# An antibody Fv against a Brevibacillus gamma-glutamylcyclotransferase family protein

The target is a gamma-glutamylcyclotransferase family protein from Brevibacillus. Its site consists mainly of a short helix, the long loop that follows it and parts of neighbouring loops.

Target sequence: METIKVFVYGTLRKGCSNHHVIERYIVESQPFQVTGRLYDVGFYPALVLDERETIRVQGELVTVHAEALKSIDFLEGYEGPESKFNLYERVLHPEGFYVYTWSQKKVDEKGLKQIISGDWVAYWKQKKEKIS

Starting Fv: VH: DVQLVESGGGLVQPGGSRKLSCSASGFTFSSHNMHWVRQAPEKGLEWVAYILAQLGYTYYADTVKGRFTISRDDPKNTLFLQMTSLRSEDTAMYYCVRSRYSSEDELDYFWGQGTTLTVSS VL: DIVMTQATSSVPVTPGESVSISCRSSKSLEGFKGPDRLYWFLQRPGQSPQLLIYRITNRASGVPDRFSGSGSGTAFTLTISRLEAEDVGVYYCMQGVQPPHTFGAGTKLELK

In silico complex, binder last:
């Protein structure tokens, strides 16, 4: 059975609202980090990869059955490499895993707030508690 | 002008098969996601199937899963719905619908004229 | 599946009045990525449906400003101010956040 690796850093993480999208396909999962910047889109984050950053973005490196890719692409609004209408771009990281990213240009155009900690789960918990 | 023209309906017997077609013009068909939506006589709208542009992923309503197949021929600007094991409850007007699965800045939902399928002995 | 509920099936109306049509989802439409894919369609008698509102509040091209959408989470409303005779027909809400995409049962506006 063919498998792929995906780095998940937002709502697909264990215990998060969209984890169910990948749960039945998981073969293995481990804590993992990538270098870049994490931004608050509202109810979900966006990652800009940048190897020059010192901040590590927290997540999980998940090995899933390849058939999961369709469900993940749908969730992430990825329609293909030539689409001008992708919500996220699906990138094959040099280390051999898929990750769903935004460009810095898109982040800047929307004026998004950076999540300095690089940890969506911790950030979201605090954000929910302060919205009262 | 954007046009979606469905064809291939008509009368079929229960257990039969039928292939619906939708001819598209006036836009770049290969860049748009496509749907089939149906409406039984004097009833509301029911989404049937969906196919992405480029990646070609397909999705089906539970009521048709395993019996219907959505497909597209981008060089011919044509959407298809292959239907098998037809039942009387599949009797409906079938609409071809264009959408973008898109960015927040751009959306259209454009409906064809429809083609009627009647499943009856 | 996300169930879309339009509790009212028919509303008798008079031109000039304001009317609101409700739609509820069985699951919050927040938490799905991308735009809030909640749509309103109008099907006039004998016609194909047409898009009125996308992303909860945005009017489609050519839709008059007397149509407005609102709501969030699980509760959504289409409001028609200064209703005109041509506004009669059946109004459907639809969610596009998760396949299978689902419609409400429709709310028919008809002249008294």
């Amino acid at each position: 059975m063919e498998t792929i690796k995906v780095f998940v850093y937002g709502t697909l993480r264990k215990g998060c609202s969209n984890h169910h999208v990948i749960e039945r396909y998981i073969v293995e999962s481990q804590p993992f980090q990538v270098t870049g910047r994490l931004y608050d889109v509202g109810f979900y984050p966006a990652l800009v990869l940048d190897e020059r950053e010192t901040i590590r973005v927290q997540g999980e490196l998940v090995t899933v059955h390849a058939e999961a890719l369709k469900s993940i692409d749908f969730l992430e609004g990825y329609e293909g490499p030539e689409s001008k209408f992708n919500l996220y771009e699906r990138v094959l990281h040099p280390e051999g895993f898929y990750v769903y990213t935004w460009s810095q240009k898109k982040v800047d155009e929307k004026g998004l707030k950076q999540i300095i900690s690089g940890d969506w789960v911790a950030y979201w918990k605090q954000k929910k508690e302060k919205i009262s | 002008d954007v046009q979606l023209v469905e064809s291939g309906g008509g009368l079929v017997q229960p257990g039969g098969s039928r292939k619906l077609s939708c001819s598209a013009s006036g836009f770049t068909f290969s860049s748009h996601n496509m749907h089939w939506v149906r409406q039984a006589p004097e009833k509301g709208l029911e989404w049937v199937a969906y196919i992405l542009a480029q990646l070609g992923y397909t999705y089906y309503a539970d009521t048709v899963k395993g019996r219907f197949t959505i497909s597209r021929d981008d060089p011919k600007n044509t959407l298809f719905l292959q239907m098998t094991s037809l039942r009387s409850e599949d009797t409906a007007m079938y609409y071809c619908v264009r959408s973008r699965y898109s960015s927040e800045d751009e959306l259209d939902y454009f409906w064809g004229q429809g083609t009627t399928l009647t499943v009856s002995s | 599946d996300i169930v879309m509920t339009q509790a009212t099936s028919s509303v008798p109306v008079t031109p000039g009045e304001s009317v609101s049509i409700s739609c509820r989802s069985s699951k919050s439409l927040e938490g799905f990525k991308g735009p809030d894919r909640l749509y309103w369609f109008l099907q006039r008698p004998g016609q194909s449906p047409q898009l009125l509102i996308y992303r909860i509040t945005n009017r489609a091209s050519g839709v008059p400003d007397r149509f407005s959408g609102s709501g969030s989470g699980t509760a959504f409303t289409l409001t028609i101010s200064r209703l005109e005779a041509e506004d009669v027909g059946v109004y459907y809400c639809m969610q596009g956040v998760q396949p299978p995409h689902t419609f409400g049962a429709g709310t028919k506006l008809e002249l008294k």

Residues are numbered sequentially along each chain, and the binder's are marked heavy or light. All structures and binding effects here are computed, so they are plausible estimates rather than measurements. Each trial modifies the reference, meaning the best design so far.

## Trial 1: heavy Leu55 to Phe, heavy Arg100 to Thr, light Lys33 to Leu

Heavy Leu55 lies against target Tyr78, Glu79 and Gly80, and heavy Arg100 against target Phe85. Light Lys33 contacts target Tyr44 and Tyr88 and forms a salt bridge with target Glu76.

Predicted binding is greatly reduced, and the starting design remains the reference. The variant cannot be placed reliably. Losing the salt bridge is a plausible cause, though any of the substitutions could contribute.

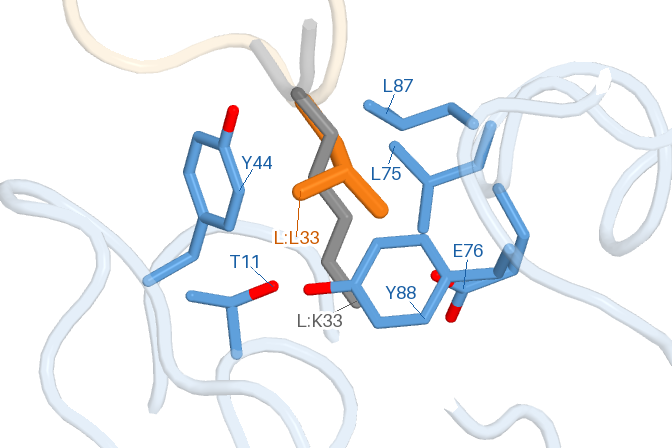
Light Lys33 to Leu, overlaid on the earlier pose near target Tyr44, Glu76 and Tyr88, with the old side chain gray, the new one orange and the target blue. Each close-up shows one of several predicted models, with close polar atoms joined by dashes; the text follows the consensus of the predictions, so the two can differ.

## Trial 2: heavy Gln54 to Ser

Heavy Gln54 touches target Gly80 and hydrogen-bonds to the backbone of target Glu82 and Ser83.

The variant is predicted to bind more tightly and becomes the reference. Serine bonds to the backbone of target Glu79 instead, while heavy Tyr101 loses its packing against target Phe74. The shorter side chain may fit this loop more comfortably.

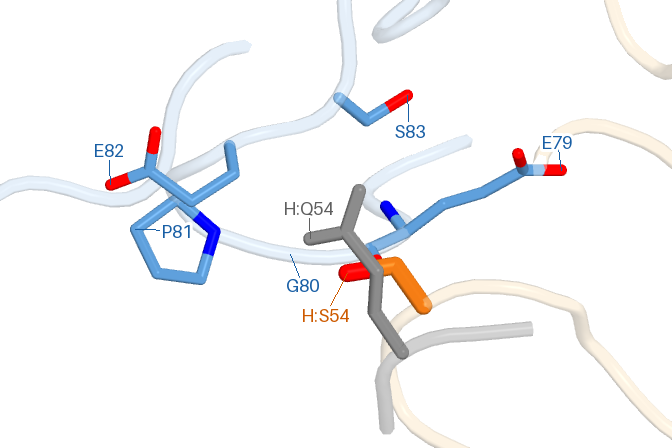
Heavy Gln54 to Ser beside target Glu79 through Ser83.

## Trial 3: light Pro99 to Glu

Light Pro99 rests against target Phe74, on the helix.

The substitution is expected to hurt and is dropped. Glutamate only grazes the ring, and heavy Ser102 loses contact with target Phe85. In this setting, the flexible, charged side chain probably covers the aromatic surface less well.

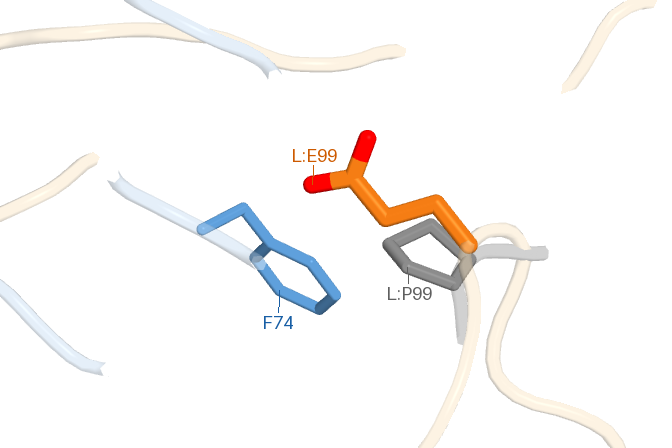
Light Pro99 to Glu beside target Phe74.

## Trial 4: heavy Tyr57 to Phe

Heavy Tyr57 lies along target Lys70 and Asp73 and hydrogen-bonds to the aspartate.

The modelled interface deteriorates sharply, so tyrosine stays. No dependable pose emerges, but only a hydroxyl has been removed, which suggests that its bond to target Asp73 is an important anchor.

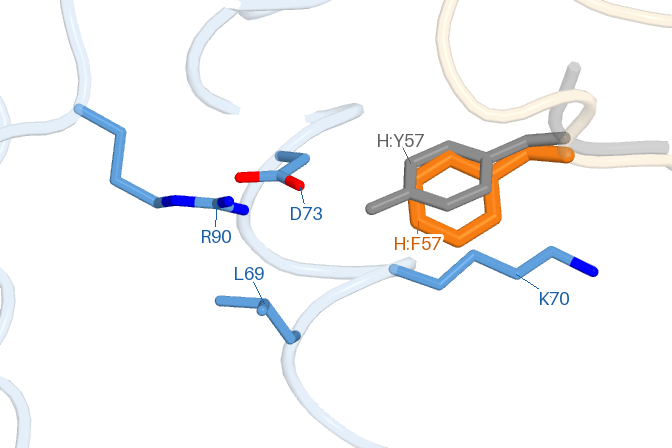
Heavy Tyr57 to Phe, overlaid on the earlier pose near target Lys70 and Asp73.

## Trial 5: light Gly34 to Leu, light Pro100 to Thr

The backbone of light Gly34 hydrogen-bonds to target Tyr44. Light Pro100 has no consistent partner on the target.

Predicted binding is improved, and both substitutions carry forward. Light Leu34 and Lys33 now meet target Leu87, while light Thr100 remains unengaged. The glycine's hydrogen bond disappears, as do those from heavy Ser54 to target Glu79 and light Gly31 to target Asn18. Added hydrophobic contact may outweigh these losses, but removing the proline could also help by reshaping its loop.

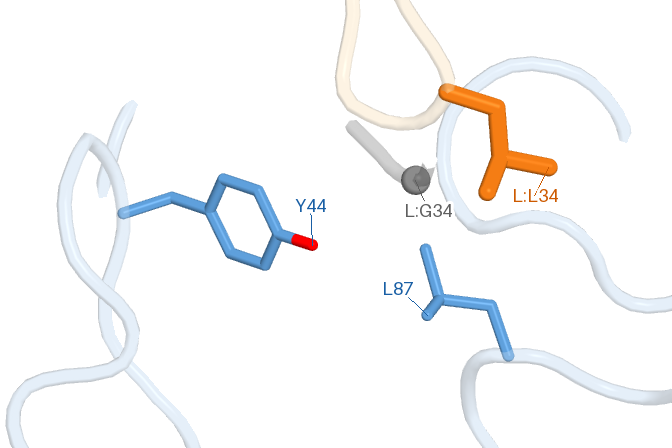
Light Gly34 to Leu with target Tyr44 and Leu87.

## Trial 6: heavy Tyr50 to Arg, heavy Tyr59 to Gln, light Gln98 to Lys

Heavy Tyr50 and light Gln98 just brush target Phe74. Heavy Tyr59 leans on target Lys70 and bonds to its backbone.

This variant is predicted to bind far more weakly and is discarded. Its placement is uncertain. Losing two aromatic rings and gaining two positive charges may suit the surface around target Lys70 and Phe74 poorly.

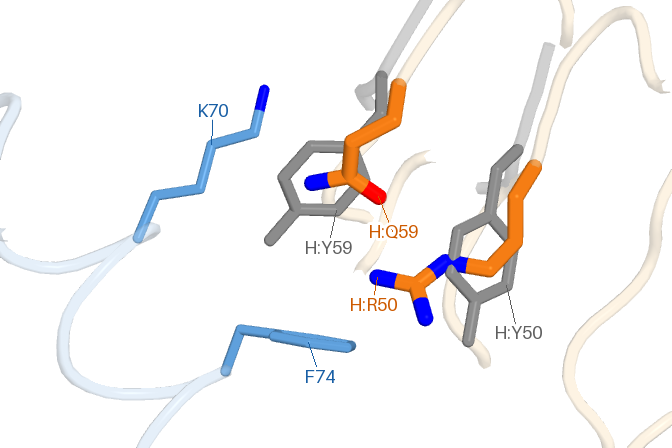
Heavy Tyr59 to Gln and Tyr50 to Arg with target Lys70 and Phe74.

## Trial 7: heavy Arg100 to Pro, heavy Tyr101 to Thr, light Lys33 to Leu

In this reference, heavy Arg100 forms a salt bridge with target Glu79 and contacts target Phe85, while heavy Tyr101 only skims the site. Light Lys33 pairs with target Glu76 amid target Tyr44, Leu87 and Tyr88.

Predicted binding falls steeply, and the reference stands. New contacts cannot be read with confidence. Both salt bridges are necessarily lost, and proline may distort the heavy loop. As in trial 1, the lysine's removal is a suspect but is not isolated.

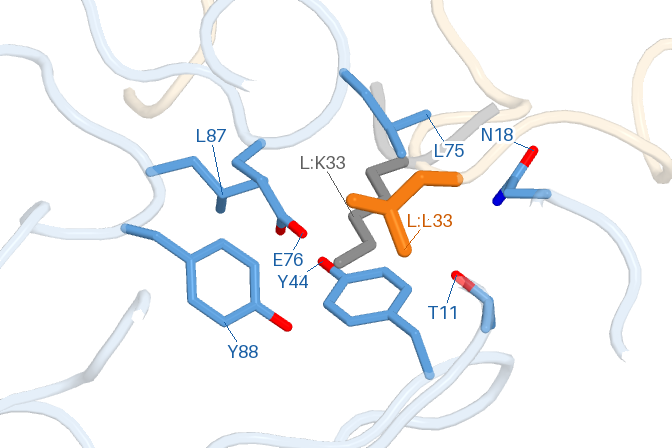
Light Lys33 to Leu among target Tyr44, Glu76, Leu87 and Tyr88.

## Trial 8: heavy Leu55 to Ile, heavy Tyr59 to Arg

Heavy Leu55 covers target Tyr78 through Gly80, and heavy Tyr59 holds target Lys70.

The pair is expected to hurt badly and is not kept. The pose is unresolved. Arginine might repel the target lysine, or isoleucine's branching near the backbone might spoil the fit against the loop.

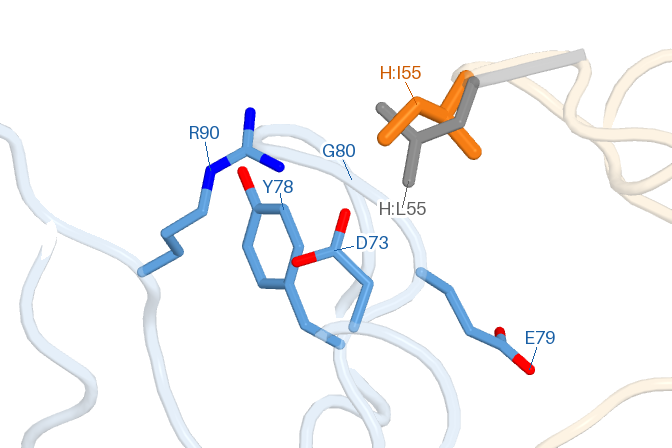
Heavy Leu55 to Ile near target Tyr78, Glu79 and Gly80.

## Trial 9: heavy Asn33 to Ser

Heavy Asn33 donates a hydrogen bond to target Glu79.

The modelled interface deteriorates, so asparagine is retained. Serine makes no lasting contact, probably because it is too short. Light Glu30 and Gly31 regain contacts with target Phe43 and Asn18, respectively, but apparently do not compensate.

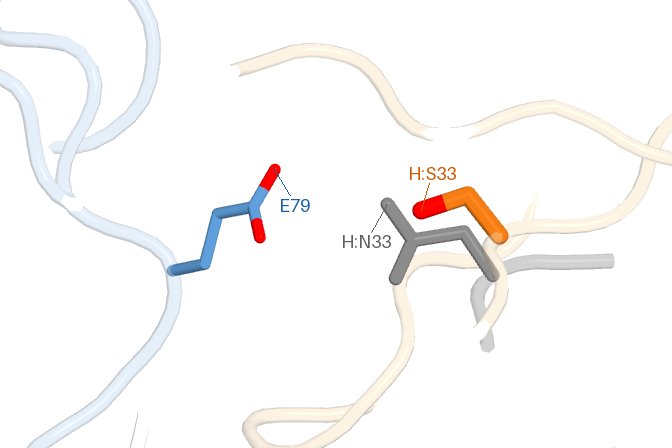
Heavy Asn33 to Ser with target Glu79.

## Trial 10: heavy Glu106 to Gln, heavy Tyr109 to Asp, light Pro99 to Glu

Neither heavy residue consistently touches the target. Light Pro99 sits against target Phe74.

The modelled interface improves, making this the reference. The new heavy residues also stay clear of the target, and light Glu99 now packs against target Phe74. Since that glutamate was unfavorable in trial 3, the heavy substitutions or those from trial 5 may alter its setting. The contacts alone do not explain the gain.

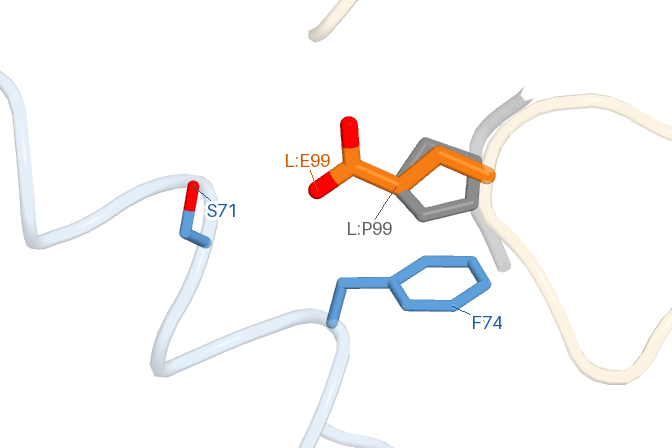
Light Pro99 to Glu with target Ser71 and Phe74.

## Trial 11: heavy Leu52 to Arg, heavy Ser54 to Asp, light Glu99 to Leu

Heavy Leu52 contacts target Glu79, heavy Ser54 grazes target Glu79 through Pro81, and light Glu99 meets target Phe74.

Predicted binding is much reduced, and none of these is adopted. Heavy Arg52 bonds to the backbone of target Tyr78, both new heavy residues touch target Glu79, and light Leu99 covers target Ser71 and Phe74. Despite further gains elsewhere, heavy Asn33 loses its bond to target Glu79, and light Lys33 its contact with target Leu75. Crowding target Glu79, partly with a like charge, may be responsible.

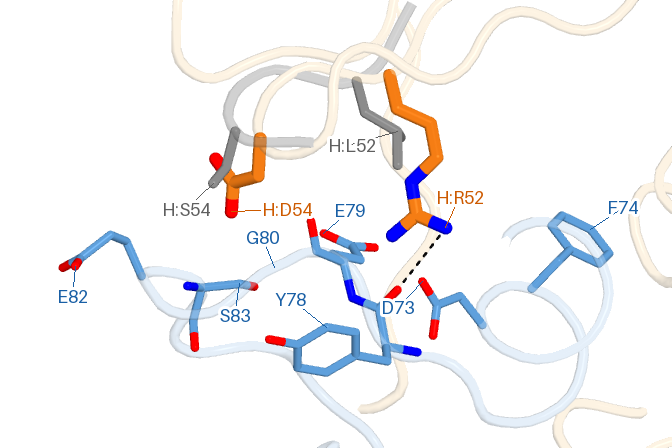
Heavy Leu52 to Arg and Ser54 to Asp near target Tyr78, Glu79 and Gly80.

## Trial 12: heavy Ser99 to Glu

Heavy Ser99 makes no regular contact with the target.

Predicted binding is essentially unchanged, and the reference keeps serine. The new carboxylate comes near target Glu79, but any repulsion seems small or offset.

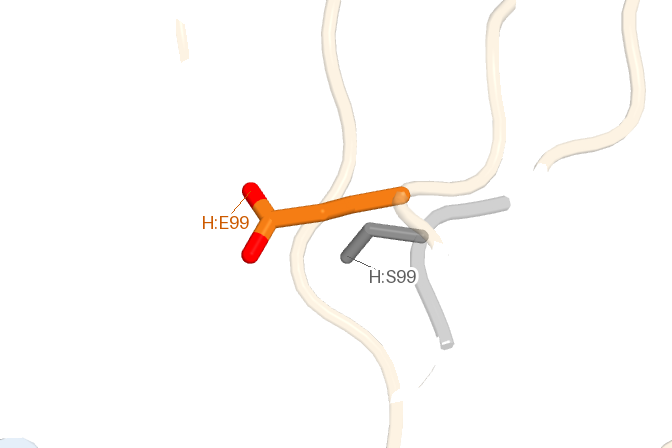
Heavy Ser99 to Glu, with no target residue close enough to be drawn.

## Trial 13: heavy Ser54 to Arg, heavy Tyr57 to Ile, heavy Tyr59 to Phe

Heavy Ser54 skims the target loop. Heavy Tyr57 contacts target Lys70 and bonds to target Asp73, while heavy Tyr59 spans target Lys70 and Phe74.

The variant is predicted to bind much more weakly and is set aside. It has no trustworthy pose. Trial 4 suggests that losing the heavy Tyr57 hydroxyl could be enough, although the other substitutions may add to the cost.

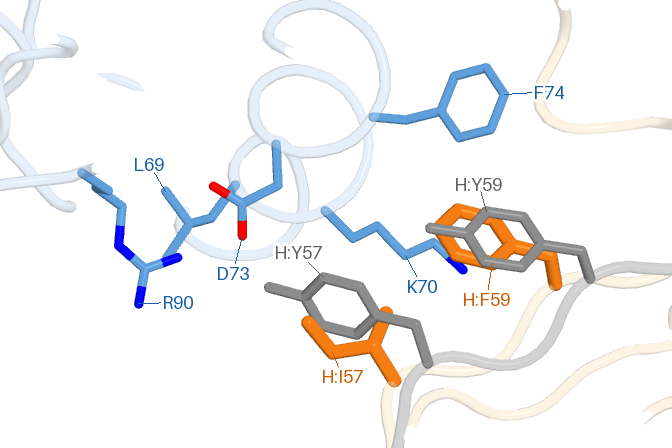
Heavy Tyr57 to Ile and Tyr59 to Phe near target Lys70, Asp73 and Phe74.

## Trial 14: heavy Leu52 to Phe, heavy Thr58 to Glu, heavy Tyr59 to Ser

Heavy Leu52 rests on target Glu79, the backbone of heavy Thr58 bonds to target Lys70, and heavy Tyr59 covers target Lys70 and Phe74.

The modelled interface deteriorates severely, leaving the reference in place. Heavy Glu58 keeps the backbone bond, but heavy Phe52 only brushes target Phe74 and Tyr78, and heavy Ser59 scarcely reaches target Lys70. Lost packing is the likely cause.

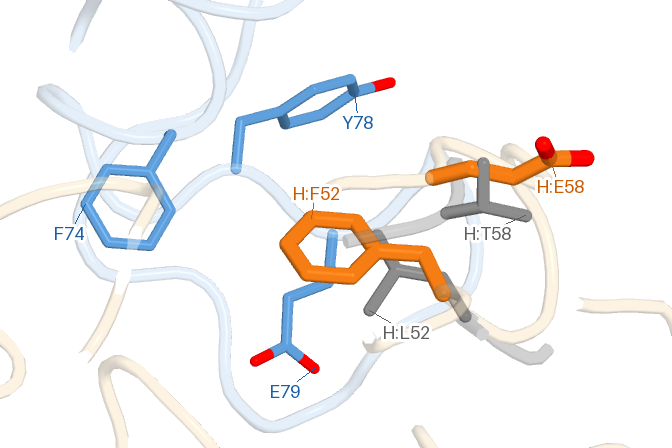
Heavy Leu52 to Phe and Thr58 to Glu with target Phe74, Tyr78 and Glu79.

## The resulting design

The best design comes from trial 10: VH: DVQLVESGGGLVQPGGSRKLSCSASGFTFSSHNMHWVRQAPEKGLEWVAYILASLGYTYYADTVKGRFTISRDDPKNTLFLQMTSLRSEDTAMYYCVRSRYSSEDQLDDFWGQGTTLTVSS VL: DIVMTQATSSVPVTPGESVSISCRSSKSLEGFKLPDRLYWFLQRPGQSPQLLIYRITNRASGVPDRFSGSGSGTAFTLTISRLEAEDVGVYYCMQGVQETHTFGAGTKLELK

It carries heavy Gln54 to Ser, Glu106 to Gln and Tyr109 to Asp, with light Gly34 to Leu, Pro99 to Glu and Pro100 to Thr. Predicted binding is greatly improved over the start, with moderate confidence in the modelled interface.

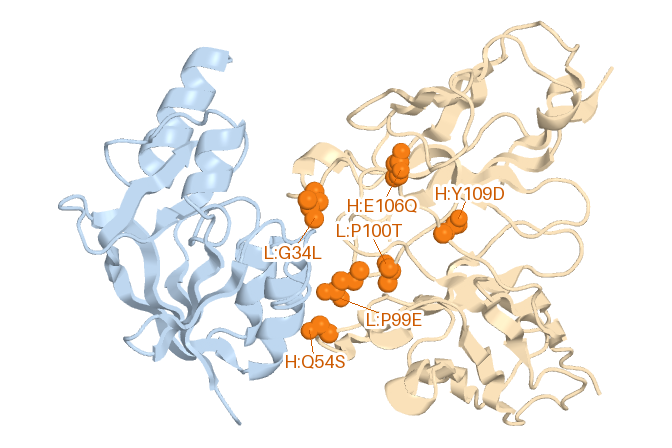
The final complex, with the target pale blue, the binder pale orange and side chains that differ from the start as orange spheres.

## What this target wants from a binder

On the helix, the predictions favor heavy Tyr57 with its hydroxyl on target Asp73. On the following loop, they favor heavy Asn33 reaching target Glu79, and a small serine at heavy position 54. Single substitutions support each of these preferences.

Combined substitutions point more tentatively to leucines at heavy positions 52 and 55 around target Glu79, heavy Tyr59 over target Lys70 and Phe74, a positive light Lys33 against target Glu76, and a hydrophobic light Leu34 on target Leu87. Light position 99 contacts target Phe74, but its preferred side chain appears to depend on context.

The predictions disfavor removing the polar anchors to the target's acidic residues, stripping aromatic cover from the helix and, possibly, crowding target Glu79. Extra contacts elsewhere do not reliably make up for a lost anchor.